User: The target is a HAD family phosphatase from Alteromonadales: MRMRRSMVDGNQAREEWLAKAERAEVIVFDLDGTLVDSDHANFLAYKDAVMFVLSTQIEIDFTPGTRITREVLEEIIPGITDKQIEEIALLKERSYHKYLSETKAIPRLIEIVARVQEKEVVLATNSRRCRAEMLLNHHGLIEKFTRKIYRDAESQRDKYVQLMAELPKGSMSMLVFENDEKAIESAIACGIGIDQIIDVRRITR

The starting minibinder is: QTLYELLLEKANEFDEEDQEVFKEFFEYLKNGDDNDELEEFLDGLDEETFDKMFDLFKEAKKEYNKLKKDDQ

Backbone model:
């Protein structure tokens, strides 16, 4: 199995990513789990919102990299109603600013952002603008992107579909930093090659 | 002691305008017919007022849940 260090030499990984970035014209970064670790903040926000709406405290299993969704919430809380789920979502969204201190910038990726500022640097997130900008402002990243692609509440369009609509036929010159398998699959479906996508969680042998 | 009574007890140190906001929020959670109205109410609060309200309710709810457990 391995003599790979679980945390590949940080300088070596950085050098490899920077070399790829040098050859690209457009560098695309995902937000949650790529630039900012927001999993703990999301867990706390959900936990508090659930306690707020329901009579009992519910312990939510927190796993790094796991995104809590409406479906997960339905599985964890038997008998929860649609009204309660919507109340939880409203309170979580409105209170999210209270948990920003629980989010952590991911230093290796922030350094890459800083090192590629001469390129077109794009933020592509499935997060709504308000939440995304809270995170970006909190971590001093708001001015680091030439273009930001947020989730559109009305269209529900996938971020990579929107990216390709704004930058058509430029996909061959892109490098994408991502952490989510579904998002990577979406990028590939939109014509971005697997060799153009860096999965920031994976450690190659 | 009901959750409302506990909320009122904790709200006493806030001014009357804040207390009215807290009471309105409680009614939305208890009686809420339309989550669009709850969303509009929440959007209309400045951050300071929302923070006071949220923290008060969170504290009261934790204490209420503890009291219900002890009565079992």
């Amino acid at each position: 199995m391995r003599m790979r260090r679980s945390m590949v030499d940080g300088n070596q990984a950085r050098e490899e990513w920077l070399a790829k970035a040098e050859r690209a014209e457009v560098i695309v970064f995902d937000l949650d789990g790529t630039l900012v670790d927001s999993d703990h903040a999301n867990f706390l926000a959900y936990k508090d919102a659930v306690m707020f709406v329901l009579s009992t405290q519910i312990e939510i299993d927190f796993t790094p990299g796991t995104r809590i969704t409406r479906e997960v919430l339905e599985e964890i809380i038997p008998g929860i109603t649609d009204k309660q789920i919507e109340e939880i979502a409203l309170l979580k969204e409105r209170s999210y600013h209270k948990y920003l201190s629980e989010t952590k910038a991911i230093p290796r990726l922030i350094e890459i952002v800083a090192r590629v500022q001469e390129k077109e640097v794009v933020l592509a997130t499935n997060s709504r603008r308000c939440r995304a900008e809270m995170l970006l402002n909190h971590h001093g990243l708001i001015e680091k992107f030439t273009r930001k692609i947020y989730r559109d509440a009305e269209s529900q369009r996938d971020k990579y579909v929107q990216l390709m609509a704004e930058l058509p036929k430029g996909s061959m010159s892109m490098l994408v930093f991502e952490n989510d398998e579904k998002a990577i699959e979406s990028a590939i479906a939109c014509g971005i090659g697997i060799d153009q996508i860096i999965d920031v969680r994976r450690i190659t042998r | 002691q009901t959750l409302y009574e506990l909320l009122l007890e904790k709200a006493n140190e806030f001014d009357e305008e804040d207390q009215e906001v807290f009471k309105e929020f409680f009614e939305y959670l208890k009686n809420g017919d339309d989550n669009d109205e709850l969303e509009e109410f929440l959007d209309g609060l400045d951050e300071e007022t929302f923070d006071k309200m949220f923290d008060l309710f969170k504290e009261a709810k934790k204490e209420y849940n503890k009291l219900k457990k002890d009565d079992q």

Reply: All structures and changes in binding discussed here are predicted, not measured.

User: In the first round, is N35K+F54W predicted to be tolerated without loss of affinity?

Reply: Yes, with predicted affinity about unchanged. The binder's Asn35 hydrogen-bonds to the target's Glu86, whereas lysine only grazes Lys83 and Glu87. The binder's Phe54 rests against the target's Phe52, Ser95 and Lys98. Tryptophan keeps those, reaches Asp48, Ala49 and Leu91, and hydrogen-bonds to Tyr99. Gain and loss may cancel, and the starting design remains the incumbent.

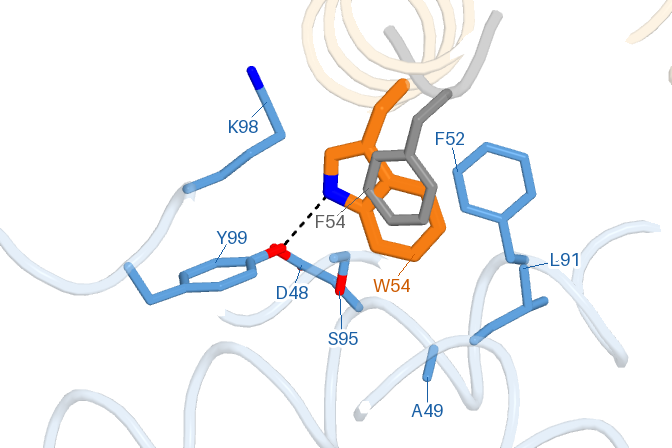
F54W amid the target's Phe52, Ser95, Lys98 and Tyr99, with the old side chain gray, the new one orange and target residues blue. In every panel, a dashed line is a polar contact in that particular model; the description keeps to bonds found in a majority of the models.

User: Does K58V+N65Y undermine the incumbent's modelled binding?

Reply: No, it keeps pace in the model. Valine at 58 trades a salt bridge to the target's Asp48 for packing against Asp48 and Phe52. Tyrosine at 65, where asparagine had no lasting partner, lies against the target's Met51, Thr56 and Gln57 and hydrogen-bonds to the backbone of Ser55 and Thr56. Some nonpolar contacts elsewhere disappear, and neither mutation is kept.

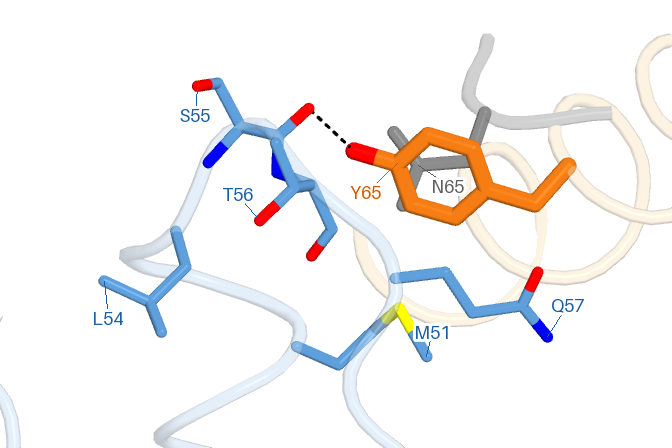
N65Y beside the target's Met51, Ser55, Thr56 and Gln57.

User: Is predicted binding stronger or weaker with F50A+K61E?

Reply: Far weaker in the prediction, with no reliable placement of the binder. Alanine removes the ring that lay against the target's Arg94, Ser95 and His97, while glutamate reverses the charge of a lysine touching the target's Met51. Either could be responsible.

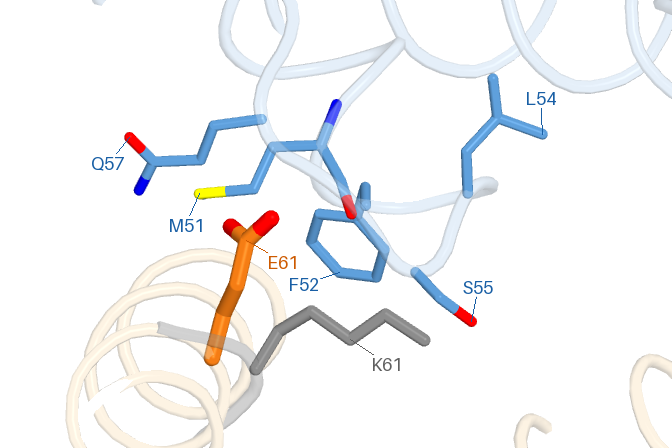
K61E near the target's Met51 and Phe52, with the variant laid onto the earlier design's pose.

User: Would L29F+D51L be a gain or a loss for computed binding?

Reply: A large computed loss, again without a trustworthy complex. The binder's Leu29 touched the target's Phe52, and its Asp51 made a hydrogen bond to His97 and a salt bridge to Lys98. Leucine at 51 can form neither, though this pair cannot separate that from the added bulk at 29.

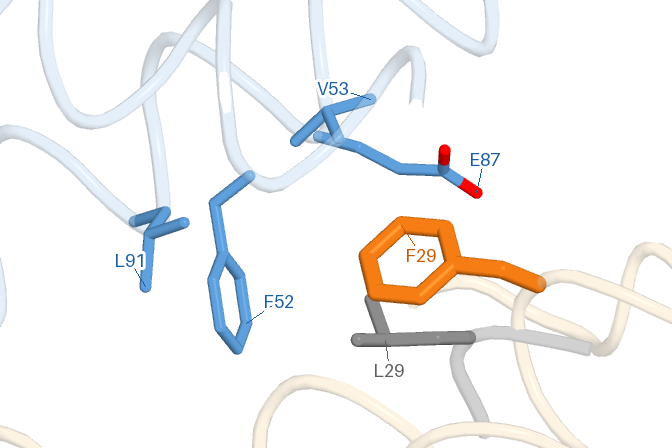
L29F near the target's Phe52, Val53 and Leu91.

User: Classify L29W+F50Y as predicted to enhance affinity, reduce it or leave it alone.

Reply: It is predicted to reduce affinity. Tryptophan at 29 extends from the target's Phe52 to Val53 and Leu91. Tyrosine at 50 hydrogen-bonds to the target's Ser95 and meets Leu91, but leaves His97. Meanwhile, the binder's Glu47 loses its hydrogen bond to His97 and its Asp51 loses the salt bridge to Lys98. The larger side chains may disturb these polar pairings.

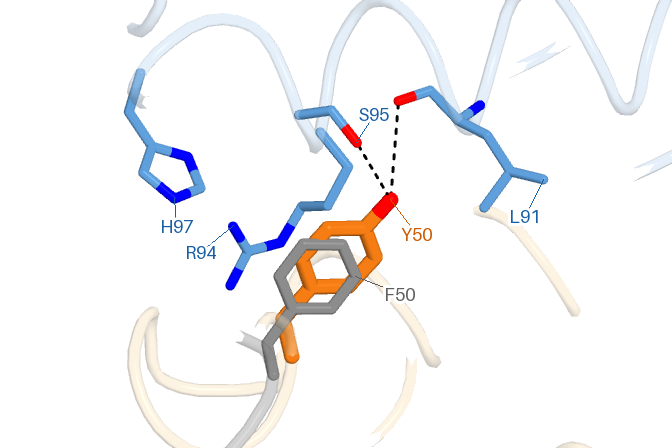
F50Y among the target's Leu91, Arg94, Ser95 and His97.

User: What is the predicted verdict on N35L+D51M: a help, a hindrance or neither?

Reply: A severe hindrance in the model, which finds no dependable binding position. Nonpolar side chains replace the binder's links from Asn35 to the target's Glu86 and from Asp51 to His97 and Lys98. Position 35 has already tolerated lysine in a pair, so suspicion leans toward 51.

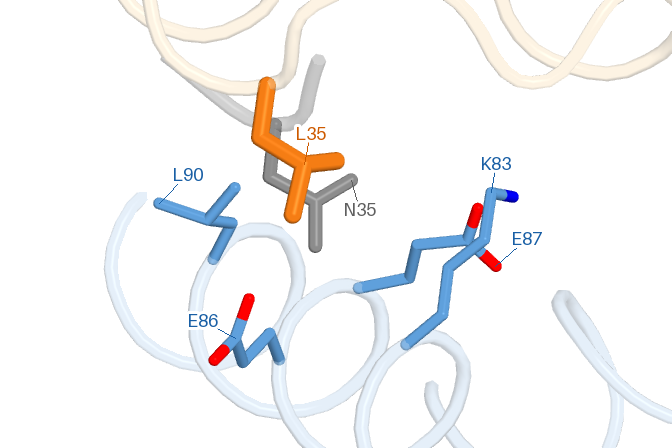
N35L near the target's Glu86 and Glu87, with the variant laid onto the earlier design's pose.

User: Is D51L alone tolerated without loss of predicted affinity?

Reply: No, predicted affinity falls sharply, and the binder cannot be placed with confidence. This isolates the binder's Asp51. Its carboxylate suits the target's His97 and positively charged Lys98, and losing those bonds probably suffices to explain the results for both earlier pairs that replaced it.

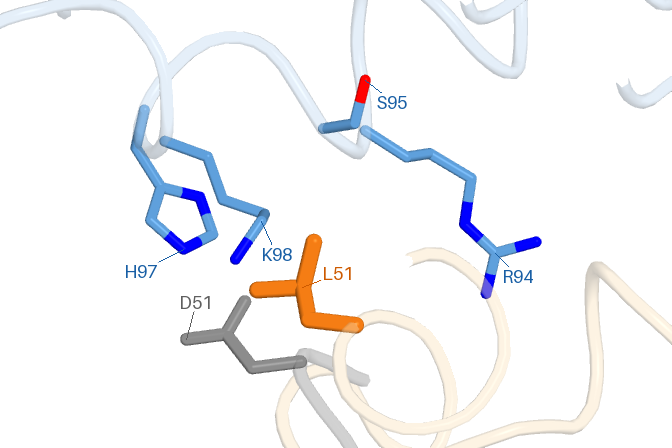
D51L beside the target's His97 and Lys98.

User: Does F25W+F54I undermine what the incumbent is predicted to do well?

Reply: Yes, it badly undermines predicted binding, leaving no credible complex. The binder's Phe25 and Phe54 both touched the target's Phe52, with Phe25 also on Leu91 and Phe54 on Ser95 and Lys98. Tryptophan may crowd the first site, or branched isoleucine may fill the second poorly.

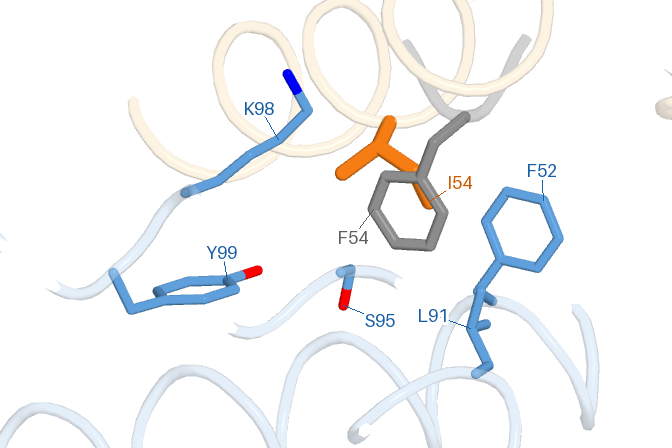
F54I near the target's Phe52, Ser95 and Lys98.

User: Pick the word for modelled binding with N35R+L45Q: stronger or weaker?

Reply: Neither, as it is modelled about equal. Arginine at 35 lies against the target's Glu86 and Leu90 in place of the hydrogen bond. Loop position 45 bonds to the target's Arg94 through its backbone, which glutamine does just as leucine did. The incumbent stays.

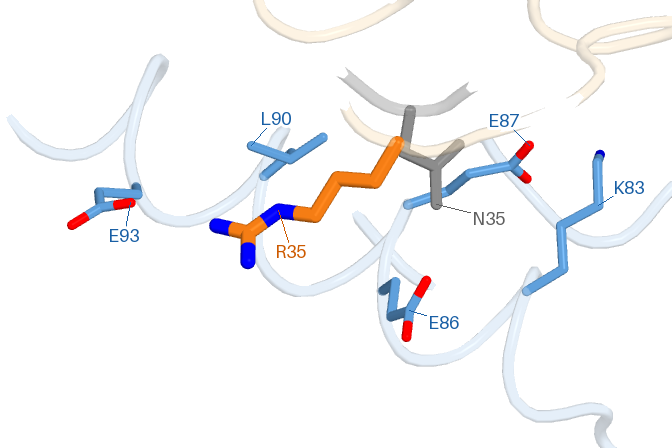
N35R beside the target's Glu86 and Leu90.

User: Would D46E be a predicted gain or loss?

Reply: A predicted gain, and it becomes the incumbent. Both acids only brush the target's Arg94 from a binder loop, so local contacts do not explain it. Elsewhere, the binder's Lys58 meets the target's Phe52 and its Lys61 hydrogen-bonds to the Leu54 backbone, while its Leu29 leaves Phe52.

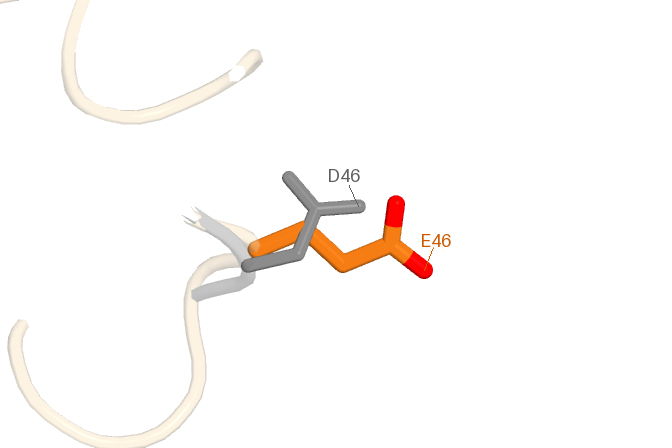
D46E, with no target residue close enough to be drawn.

User: How does F57L classify for computed affinity: enhancing, reducing or neutral?

Reply: Strongly reducing, as computed. Leucine in the binder's fourth helix still touches the target's Phe52, as phenylalanine did. Mere contact seems insufficient, and the broad aromatic face probably fits the target's ring better.

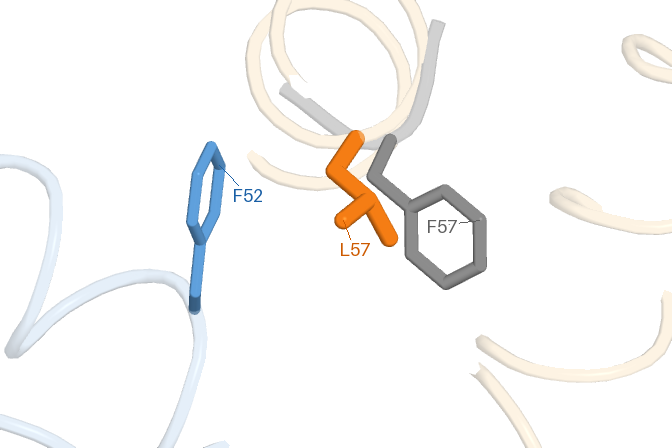
F57L against the target's Phe52.

User: Is E39I+K69H expected to help, hinder or do neither?

Reply: It is expected to hinder greatly, and the binder shifts on the target. Glu39 in the binder's third helix lay against the target's Leu90, but isoleucine meets Glu87 instead. Histidine at 69 loses lysine's faint touch on the target's Gln57. The binder's Gly32 and Asn35 also lose hydrogen bonds to the target's Lys83. Neither mutation can be blamed alone.

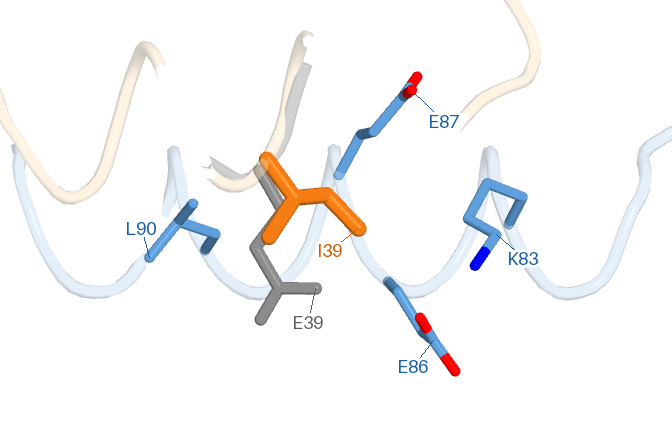
E39I near the target's Glu87 and Leu90, with the old binder laid onto the new pose.

User: Is N35L+F54M tolerated without a predicted loss of affinity?

Reply: No, much predicted affinity is lost. Leucine at 35 touches the target's Glu86 and Glu87 but gives up hydrogen bonds to Glu86 and the Lys83 backbone. Methionine at 54 keeps the target's Phe52 and Lys98, exchanging Ser95 for Asp48, and the binder's Asp51 loses its salt bridge. Together with the tryptophan and isoleucine results, this suggests that 54 needs a ring, though no round isolates it.

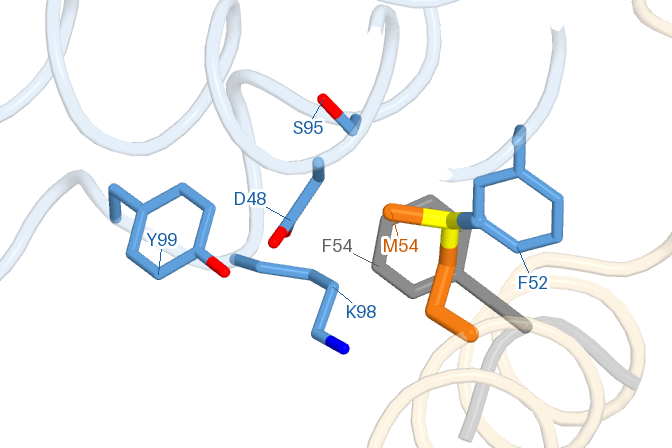
F54M among the target's Asp48, Phe52 and Lys98.

User: Does E47N+K61L undermine the incumbent's predicted binding?

Reply: No, it builds on it in the prediction, and both mutations carry forward. Asparagine at 47 stays against the target's His97 and adds a hydrogen bond to Arg94. Leucine at 61 gives up lysine's bond to the target's Leu54 backbone but nestles against Met51, Phe52 and Ser55, a largely nonpolar patch that plausibly suits it. The binder's Phe50 and Phe54 also reach the target's Leu91. The credit belongs to the pair.

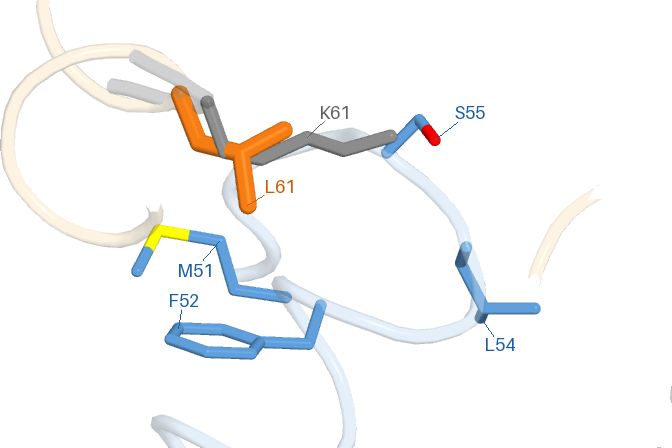
K61L against the target's Met51, Phe52 and Ser55.

User: Stronger or weaker for computed binding with N35I+N65Y?

Reply: Neither, since it computes about equal. Isoleucine at 35 replaces hydrogen bonds to the target's Lys83 and Glu86 with packing on Glu86, Glu87 and Leu90. Tyrosine at 65 moves from asparagine's contact with the target's Thr56 to Ser55, bonding to its backbone. Neither is kept, but the bonds at 35 again look dispensable.

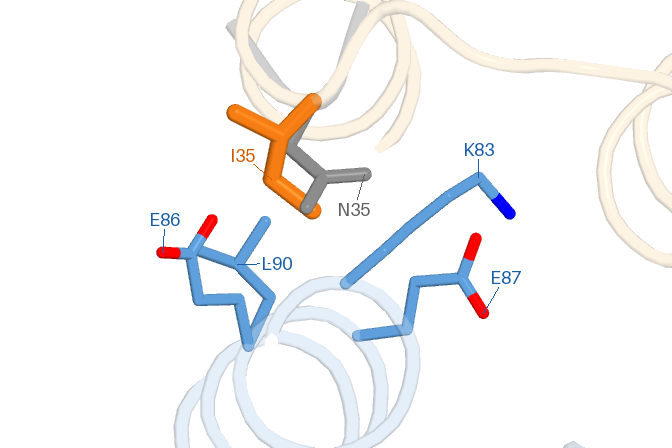
N35I beside the target's Glu86, Glu87 and Leu90.

User: Would F25Y+L38Y be a gain or a loss in the model?

Reply: A modelled loss. Tyrosine at 25 keeps the target's Phe52 but loses Leu91, and tyrosine at 38 keeps Glu87 but loses Leu90. The binder's Leu42 also slips off the target's Leu90. Larger, hydroxyl-bearing side chains may fit poorly against these leucines.

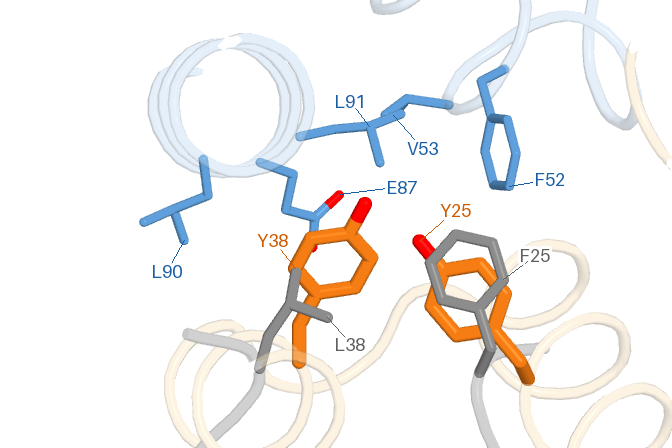
L38Y and F25Y near the target's Phe52, Glu87, Leu90 and Leu91.

User: Classify Y28L+E46D by predicted affinity: enhancing, reducing or neutral?

Reply: Enhancing in the prediction, making it the incumbent. Leucine at 28 drops tyrosine's glancing contact with the target's Glu87, and 46 returns to aspartate, still just skimming Arg94. Neither site explains the gain directly. It may come from new hydrogen bonds, from the binder's Lys30 to the backbone of the target's Phe52 and Val53, and from its Asn65 to the Ser55 backbone.

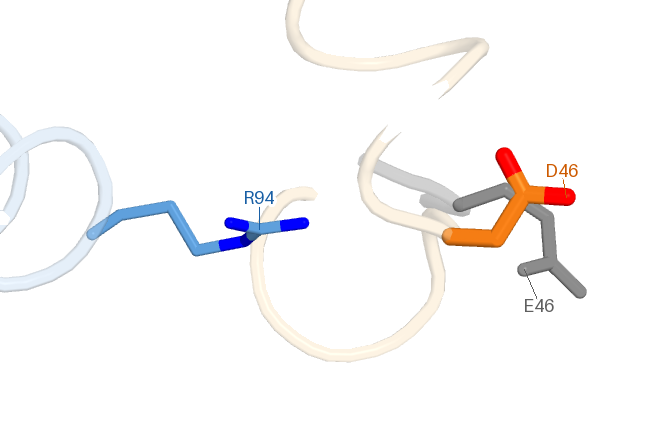
E46D near the target's Arg94.

User: And the predicted verdict on N65L: help, hindrance or neither?

Reply: A predicted hindrance. Leucine keeps the contact with the target's Thr56 but cannot make asparagine's hydrogen bonds to the backbone of Ser55 and Gln57. The binder's Lys30 loses its bonds to the target as well. This loop seems to favor a hydrogen-bonding partner, which fits tyrosine being tolerated at 65 in earlier pairs.

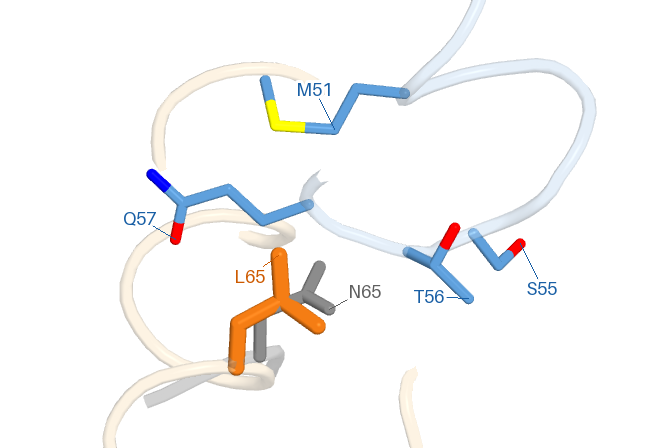
N65L beside the target's Ser55, Thr56 and Gln57.

User: Which design is best overall?

Reply: The incumbent from round 17, carrying Y28L+E47N+K61L, with position 46 back at its original aspartate. It is predicted to bind far better than the start, with a confidently modelled interface.

Its sequence is: QTLYELLLEKANEFDEEDQEVFKEFFELLKNGDDNDELEEFLDGLDNETFDKMFDLFKEALKEYNKLKKDDQ

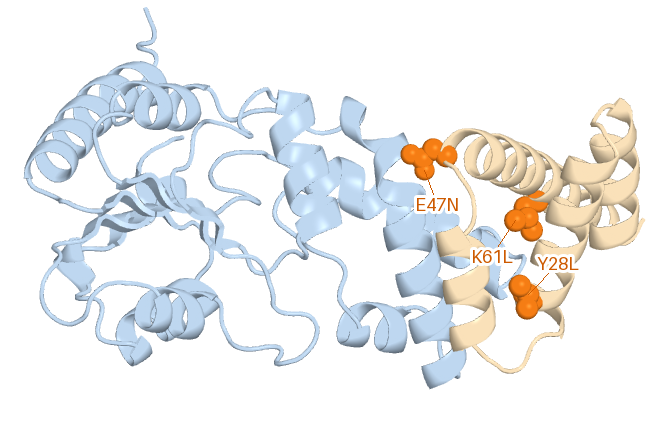
The whole final complex, with the target pale blue, the binder pale orange and side chains that differ from the start as orange spheres.

User: What does this target want from a binder?

Reply: The predictions favor a nonpolar cluster around the target's Phe52, supplied by the binder's Phe25, Leu29, Phe54, Phe57 and Leu61, with Phe50 lying against the target's Arg94, Ser95 and His97. Beside it, they favor an acid at binder position 51 for the target's His97 and Lys98. Single mutations support Asp51 and Phe57 most directly.

At the edges, the predictions favor hydrogen bonds: the binder's Asn47 to the target's Arg94, and its Lys30 and Asn65 to the target backbone between Phe52 and Gln57. Position 35 appears more permissive, accepting lysine, arginine or isoleucine in paired mutations.

They argue against nonpolar replacements at 51, leucine at 57 or 65, and, less certainly, removing the rings at 50 and 54. Extra bulk at 25, 29 and 38 also appears only in pairs predicted to bind worse, so the predictions favor keeping those side chains at their present size.